User: One phenylalanine, on a greasy helix of interleukin-17B, is surrounded by side chains from all four helices of a 94-residue minibinder. What does this target want from its binder?

Target: MDWPHNLLFLLTISIFLGLGQPRSPKSKRKGQGRPGPLAPGPHQVPLDLVSRMKPYARMEEYERNIEEMVAQLRNSSELAQRKCEVNLQLWMSNKRSLSPWGYSINHDPSRIPVDLPEARCLCLGCVNPFTMQEDRSMVSVPVFSQVPVRRRLCPPPPRTGPCRQRAVMETIAVGCTCIF

Starting binder: SELSEEEKEEIIEEAIDILEFFLVFQNHYNNGPSLEILDYAKEAVEESGSELAEKYYKKMKEIYEKYPGPENFPKLLEEIKALAREFARELLNQ

This is the structural model for those sequences.
Amino acid sequence: MDWPHNLLFLLTISIFLGLGQPRSPKSKRKGQGRPGPLAPGPHQVPLDLVSRMKPYARMEEYERNIEEMVAQLRNSSELAQRKCEVNLQLWMSNKRSLSPWGYSINHDPSRIPVDLPEARCLCLGCVNPFTMQEDRSMVSVPVFSQVPVRRRLCPPPPRTGPCRQRAVMETIAVGCTCIF
Amino acid sequence: SELSEEEKEEIIEEAIDILEFFLVFQNHYNNGPSLEILDYAKEAVEESGSELAEKYYKKMKEIYEKYPGPENFPKLLEEIKALAREFARELLNQ
Repeated sequence: MDWPHNLLFLLTISIFLGLGQPRSPKSKRKGQGRPGPLAPGPHQVPLDLVSRMKPYARMEEYERNIEEMVAQLRNSSELAQRKCEVNLQLWMSNKRSLSPWGYSINHDPSRIPVDLPEARCLCLGCVNPFTMQEDRSMVSVPVFSQVPVRRRLCPPPPRTGPCRQRAVMETIAVGCTCIF
Repeated sequence: SELSEEEKEEIIEEAIDILEFFLVFQNHYNNGPSLEILDYAKEAVEESGSELAEKYYKKMKEIYEKYPGPENFPKLLEEIKALAREFARELLNQ
């Protein structure tokens, strides 16, 4: 997503964010890529990538990853999945977990980003790895993470004035874990 | 074209809101204020050649040194926002 482009914004942001003038162009290839493990979710950016990116570029990559995951969810059957089961044919954390989870889209027009993927536990208990059946002596519980978002916040009544976009931390489920 | 004082303040506050989001983002993922931002800020100051930018970089550095760690982030954030407002106002009055 593009940031505001006015000159004042660019000068203020570049000094306080350390962005500098954009360097034209990086024609140098990075070394050979190795396949990563499972692709991280949009709320998780690999630590080694974060440590090497300029601060602004890390934020853009995070926002792009969210948009990509939402698009993938809308183009797949993931949003309709409701069955408590482990799928050993797929090497994906949410499918091979004993506390498996699906996804829903958390939609909020007053937020940037408007759409966030949100994990939803598929089981009340957990899957017993020896029977592959739900075992209610254990409990699936969501795992939460905090994510920074921008929200439209208006002055509380009786004050009037323009609404501002403020940074807030919001809690969202990113997966499920099994406890007993 | 010439901007009214009200238009100048709106531009400044829009920039400050974006700065705030960026600092909150960095504090969250870095688990505290990012000292790397000072290195990038110094580079931007050197590329600008601006004595005004150098003045504000030095003040920025002092604020970061005063408020280490994630527990002081709210105070760091408010002081950086105030400093950025001063800088933006001086830029608009040049």

Advisor: We can compare each variant with the template, the best design so far. Every structure and outcome here is a model's prediction, not an experimental finding.

User: Binder Glu14 has no steady contact, Phe22 rests on target Leu17, Tyr56 and Met59, and binder Glu47 pairs with target Arg23. Which direction does binding move with p.Glu14His+p.Phe22Leu+p.Glu47Asp?

Advisor: Sharply downward in the prediction, with no reliable placement. Losing the aromatic ring may leave a hydrophobic gap, but no swap is isolated.

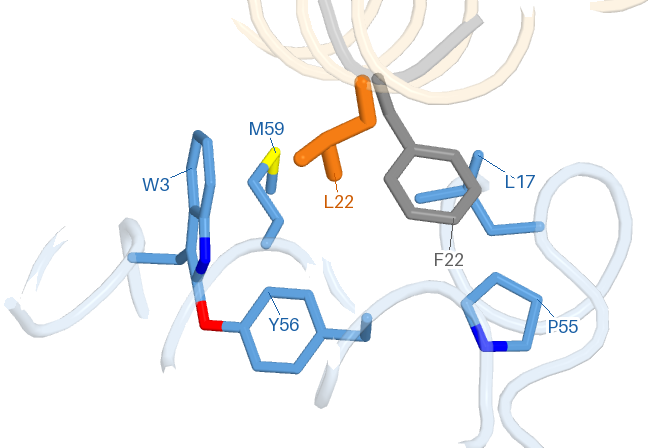
The p.Phe22Leu swap, overlaid on the template's pose near target Leu17, Tyr56 and Met59, with the old side chain gray, the new orange and the target blue. Throughout, dashed lines are the polar contacts of just the one model drawn; the text goes by what most predictions agree on, which may be fewer bonds.

User: Binder Tyr40 lies against target Gly18, Lys54 and Pro55. Does p.Tyr40Gln make the binder stick better?

Advisor: No, predicted binding is far worse, and no dependable complex forms. Glutamine probably cannot replace the ring's broad, flat surface.

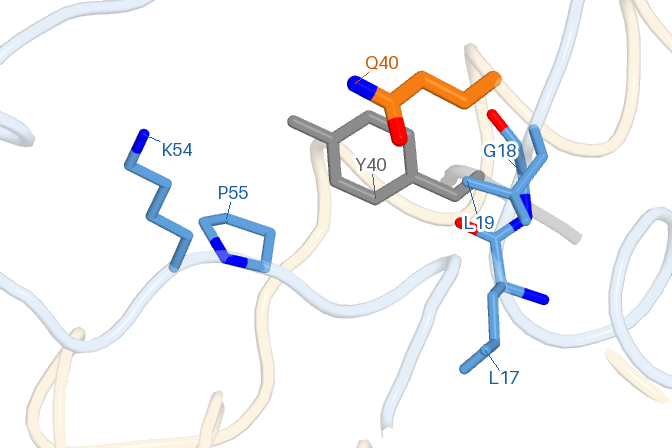
The p.Tyr40Gln swap beside target Gly18, Lys54 and Pro55.

User: Binder Glu20 forms a salt bridge with target Arg166 and touches target Ala167, hydrogen-bonding to its backbone. How does p.Glu20Asp fare?

Advisor: Far worse in the model, which cannot place it confidently. Aspartate keeps the charge but is one carbon shorter, so it may not reach those partners.

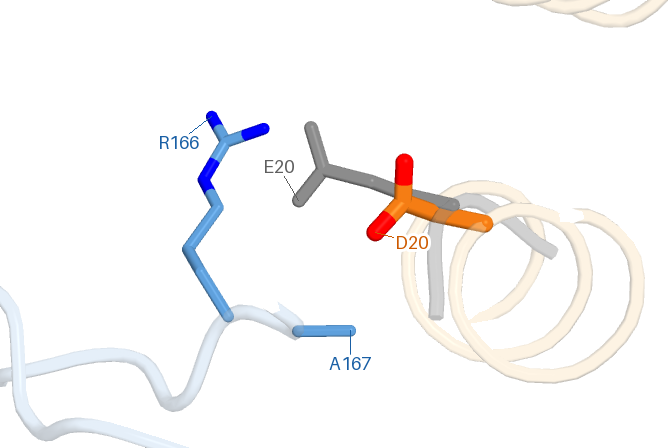
The p.Glu20Asp swap beside target Arg166 and Ala167.

User: Binder Ile18 touches target Phe9; binder Phe21 nestles among target Met59, Pro148, Val149, Arg150 and Ala167; binder Gln26 meets target Pro55. Does p.Ile18Glu+p.Phe21Tyr+p.Gln26Glu make it stickier?

Advisor: Yes, it is predicted to be stickier, and becomes the template. Glu18 forms a salt bridge with target Arg150, and Glu26 with target Arg58. Tyr21 keeps the pocket and hydrogen-bonds to target Glu63. Matching arginines with acids plausibly helps, though the three swaps arrive together.

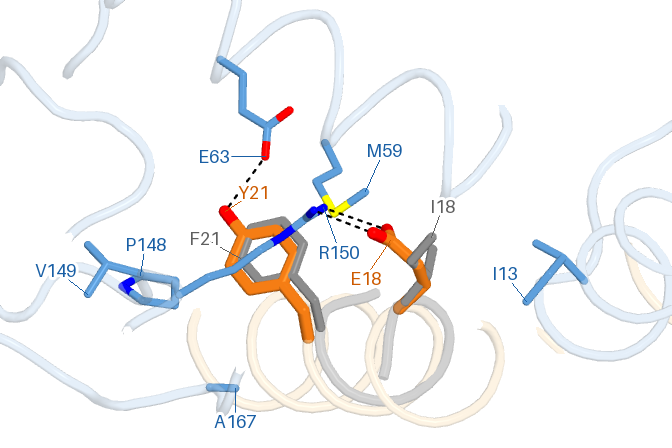
The p.Phe21Tyr and p.Ile18Glu swaps near target Met59, Glu63, Pro148 and Arg150.

User: Binder Ile11 now lacks a steady partner, Ala53 grazes target Ile15, and binder Leu83 meets target Phe16. Does p.Ile11Tyr+p.Ala53Val+p.Leu83Ser bind more tightly or more loosely?

Advisor: Neither; modelled binding is similar, and the template stays. The pose shifts: Tyr11 reaches target Pro4, Val53 brushes target Ser14, and binder Ser83 loses contact. Gains and losses may cancel.

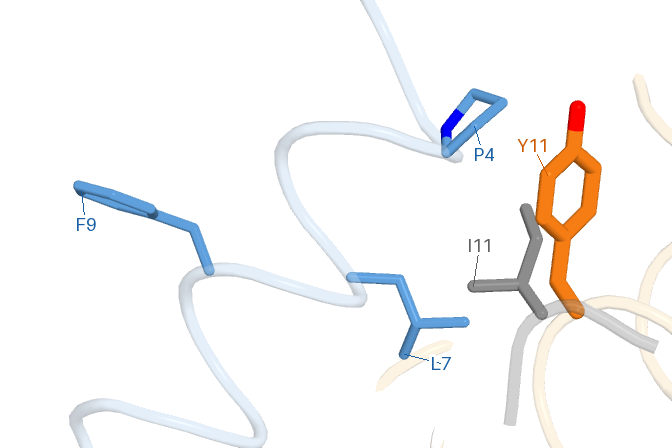
The p.Ile11Tyr swap near target Pro4, Leu7 and Phe9.

User: Binder Tyr29 leans on target Tyr62 and Pro148, hydrogen-bonding to the former. Is p.Tyr29Trp predicted to strengthen or weaken binding?

Advisor: Neither; predicted binding stays about the same. Tryptophan lies against target Arg58 instead, which may offset the lost contacts.

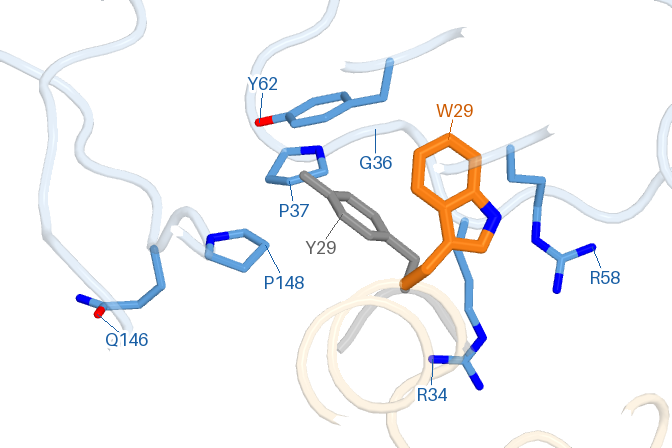
The p.Tyr29Trp swap near target Arg58, Tyr62 and Pro148.

User: Binder Leu19 contacts target Phe16 and Leu17, binder Ile37 shares that leucine, and binder Ala44 skims target Ser14 and Leu19. Which way does binding move with p.Leu19Asp+p.Ile37Tyr+p.Ala44Met?

Advisor: Steeply downward, as computed, with no trustworthy pose. Burying aspartate against greasy residues is probably costly, though the larger side chains on the binder's second helix could also crowd the site.

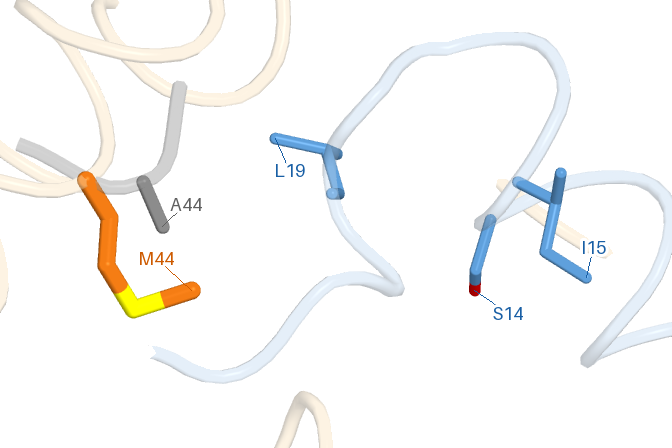
The p.Ala44Met swap near target Ser14, Ile15 and Leu19.

User: Binder Ala15 touches target Phe9, binder Glu20 pairs with target Arg166, and both Glu20 and Val24 meet target Ala167. Does p.Ala15Leu+p.Glu20Asp+p.Val24Asp improve binding?

Advisor: No, predicted binding is much worse, and the placement is uncertain. Shortening Glu20 is already damaging alone, so it could explain this without the other swaps.

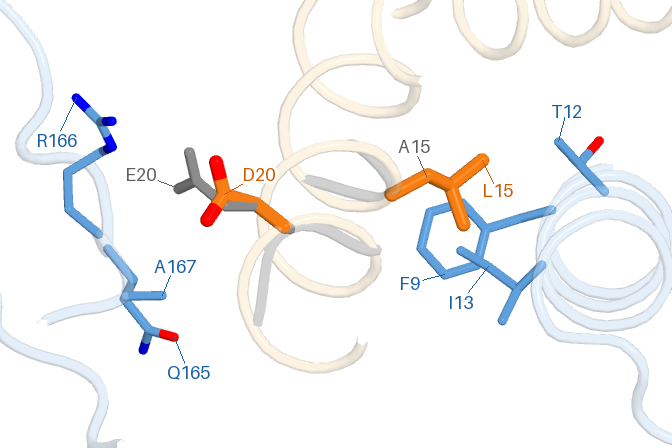
The p.Ala15Leu and p.Glu20Asp swaps, overlaid on the template's pose near target Phe9, Arg166 and Ala167.

User: In this template, binder Tyr40 covers target Gly18 and Pro55. How does p.Tyr40Phe fare?

Advisor: About equally in the prediction. Phenylalanine touches target Gly18, Lys54 and Pro55. Set beside the glutamine result, this suggests the ring matters and the hydroxyl is dispensable.

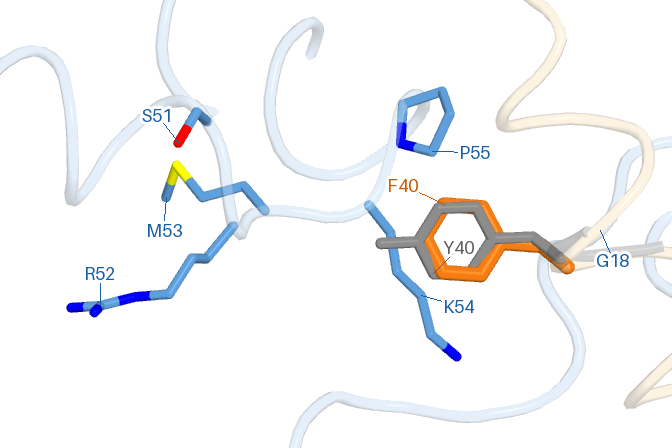
The p.Tyr40Phe swap beside target Gly18, Lys54 and Pro55.

User: Binder Leu3, in a loop, rests on target His5. Does p.Leu3Asp make the binder stickier?

Advisor: No, it is modelled as about equally sticky. Asp3 finds no lasting partner, and binder Tyr29 moves from target Tyr62 and Pro148 to Arg58. The loop contact seems to contribute little.

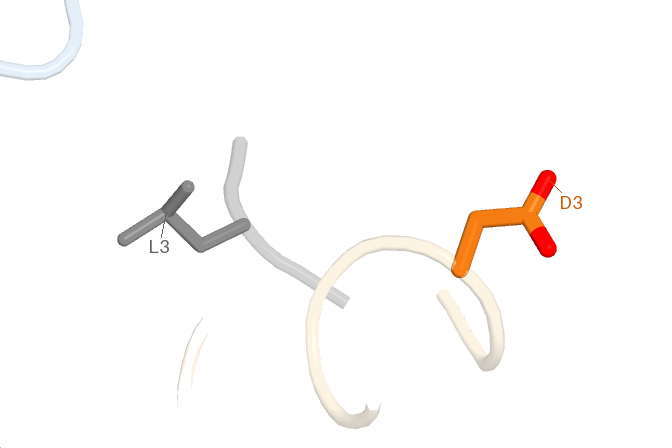
The p.Leu3Asp swap, with the old binder overlaid on the new pose and no target residue near enough to draw.

User: Binder Glu20 still pairs with target Arg166 and touches target Ala167. Does p.Glu20Lys bind more tightly or more loosely?

Advisor: Far more loosely, by prediction, with no convincing arrangement. Lysine likely turns attraction to the arginine into repulsion.

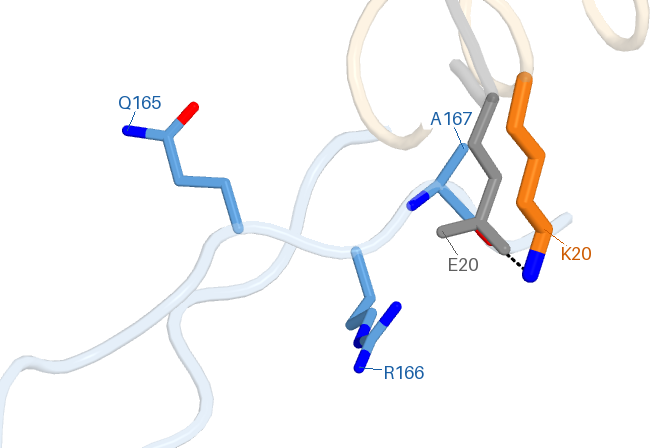
The p.Glu20Lys swap near target Gln165, Arg166 and Ala167.

User: Binder Glu13 pairs with target Arg164, binder Ala15 meets target Phe9, and binder Phe25 covers target Met59, Tyr62 and Pro148. Is p.Glu13Asp+p.Ala15Lys+p.Phe25Asn predicted to strengthen or weaken binding?

Advisor: Predicted to weaken it greatly, leaving no reliable pose. Asparagine may strip away hydrophobic packing, and lysine may suit its nonpolar neighbor poorly, but the effects cannot be separated.

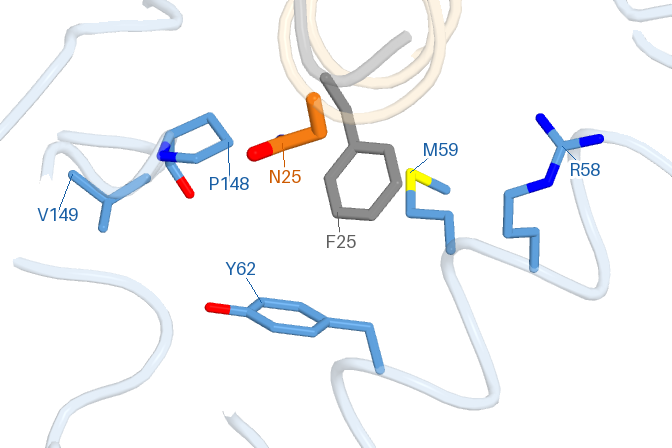
The p.Phe25Asn swap, overlaid on the template's pose near target Met59, Tyr62 and Pro148.

User: Binder Glu47 now only grazes target Gly20 and Gln21. Which direction does binding move with p.Glu47Asp alone?

Advisor: Nowhere; computed binding stays about flat. Asp47 makes no steady contact, so the position looks peripheral. That points toward the other swaps in the first variant, although the template differs.

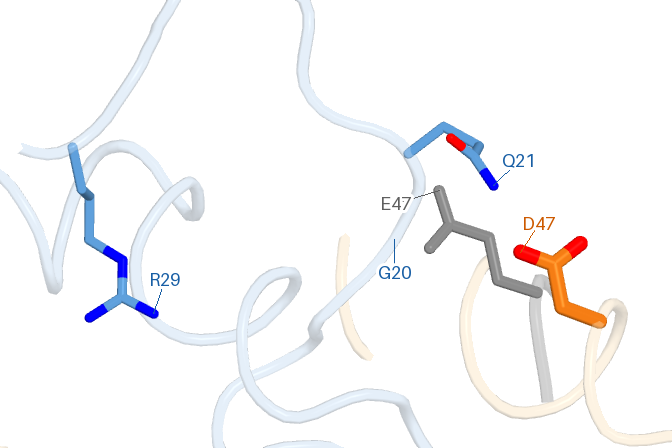
The p.Glu47Asp swap near target Gly20, Gln21 and Arg29.

User: Binder Phe22 sits among target Leu17, Pro55, Tyr56 and Met59. Does p.Phe22Tyr make the binder stick better?

Advisor: No, expected binding stays roughly where it is. Tyrosine retains only target Leu17 and Pro55, which suggests a ring against those residues is enough.

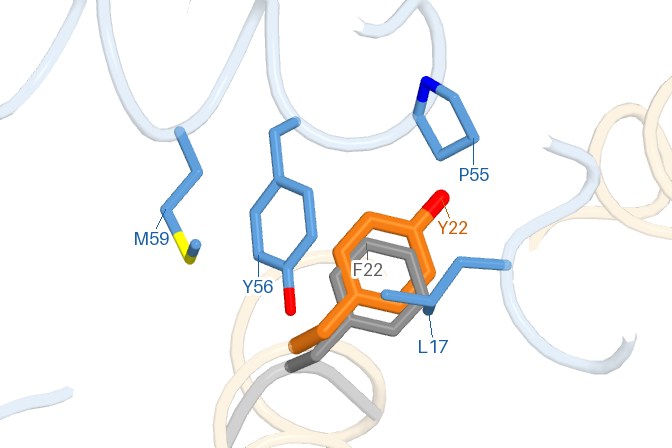
The p.Phe22Tyr swap among target Leu17, Pro55, Tyr56 and Met59.

User: Binder Asp17 forms a salt bridge with target Arg164 and touches target Gln165. How does p.Asp17Glu fare?

Advisor: It fares better in the model and becomes the template. Glu17 keeps those contacts, lies along the arginine and adds a hydrogen bond to the backbone of target Gln165, probably thanks to its extra reach. Binder Glu10 also takes over from Glu13 in pairing with target Arg164.

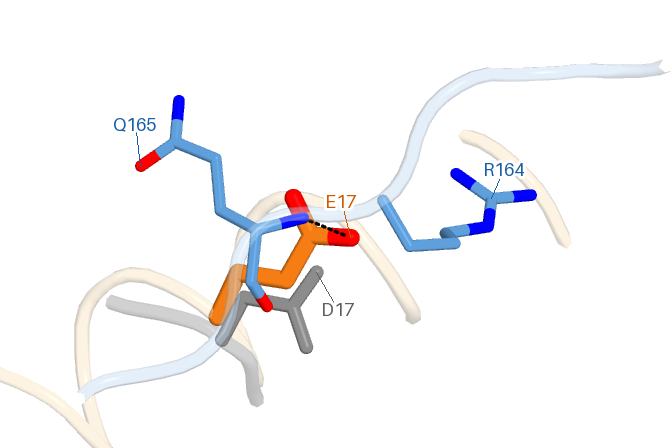
The p.Asp17Glu swap beside target Arg164 and Gln165.

User: Binder Tyr21 fills the pocket around target Met59 and Pro148 and hydrogen-bonds to target Glu63. Does p.Tyr21Phe make the binder stickier?

Advisor: Yes, stickier by prediction, so this is the new template. Phenylalanine keeps the pocket without contacting Glu63, while binder Glu18 and Tyr29 gain hydrogen bonds to target Tyr56 and Tyr62, respectively. Perhaps the hydroxyl's bond does not repay the cost of shedding water. The earlier triple swap's gain therefore probably comes from Glu18, Glu26 or both.

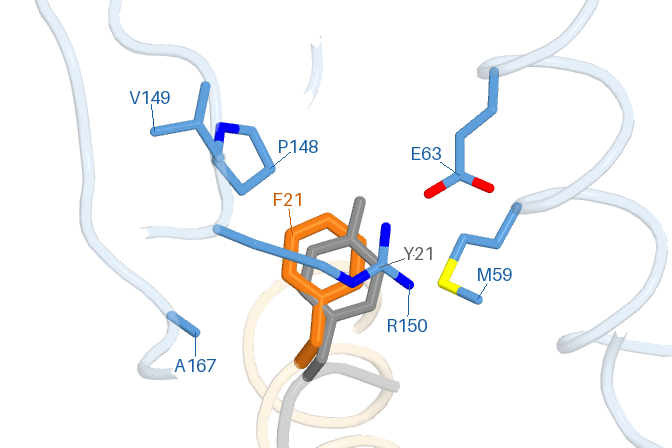
The p.Tyr21Phe swap among target Met59, Glu63, Pro148, Val149 and Arg150.

User: Here binder Glu20 lies against target Arg166 and Ala167, with a salt bridge to the first and a backbone hydrogen bond to the second. Does p.Glu20Lys bind more tightly or more loosely than this template?

Advisor: Far more loosely in the prediction, again without a credible pose. Improvements elsewhere apparently cannot make up for reversing this charge.

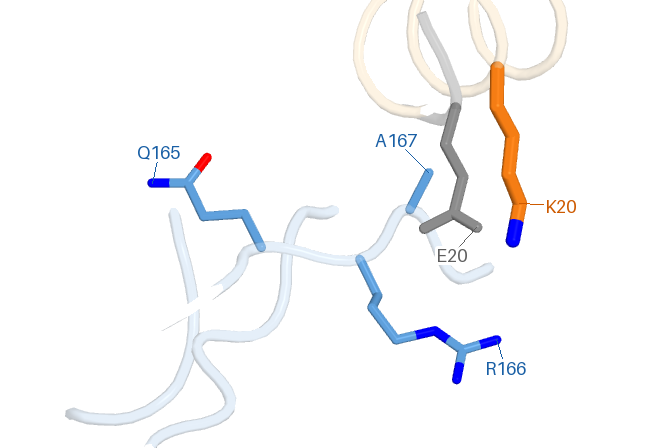
The p.Glu20Lys swap beside target Gln165, Arg166 and Ala167.

User: Starting from those same Glu20 contacts, is p.Glu20Gln predicted to strengthen or weaken binding?

Advisor: Predicted to weaken it greatly. Gln20 still touches target Ala167 and hydrogen-bonds to the backbone of target Gln165, but the salt bridge is gone. Glutamine has the length and aspartate the charge, so the position appears to need both.

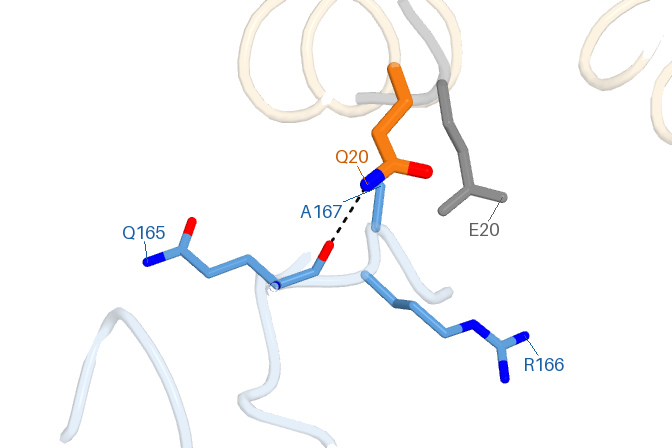
The p.Glu20Gln swap beside target Gln165, Arg166 and Ala167.

User: Which design comes out best overall?

Advisor: The one carrying p.Asp17Glu+p.Ile18Glu+p.Gln26Glu, which is predicted to bind far better than the start, with a confidently modelled interface.

Final binder: SELSEEEKEEIIEEAIEELEFFLVFENHYNNGPSLEILDYAKEAVEESGSELAEKYYKKMKEIYEKYPGPENFPKLLEEIKALAREFARELLNQ

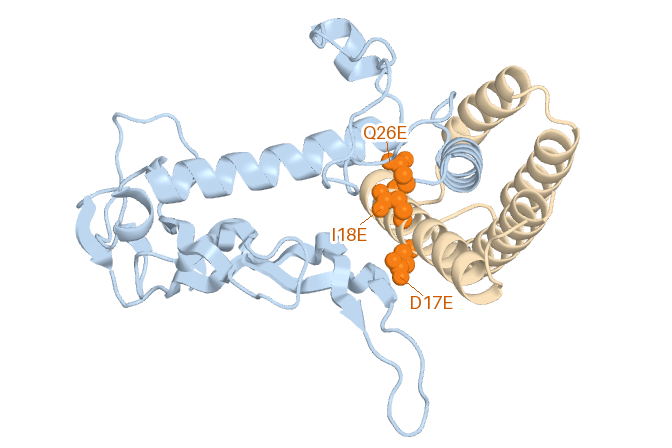
The whole final complex, with the target pale blue, the binder pale orange and side chains differing from the start as orange spheres.

User: So what does this target want from a binder?

Advisor: The predictions favor a first helix that offers glutamates to the target's arginines. Binder Glu20, facing target Arg166, is the clearest case, and binder Glu17 outdoes aspartate at target Arg164. Binder Glu18 and Glu26 meet target Arg150 and Arg58, though their separate worth is unresolved.

They also favor aromatic packing: phenylalanine over tyrosine at binder position 21, and either ring at 22 and 40. Hydrophobic binder Leu19, against target Phe16, and binder Phe25 look worth keeping, but that evidence comes from combined swaps. Binder positions 3, 29 and 47 tolerate the swaps tried.

The predictions argue against shortening, neutralizing or reversing the acid at binder position 20, removing the ring at 40 and, less certainly, putting charged or polar side chains against the target's greasy patches.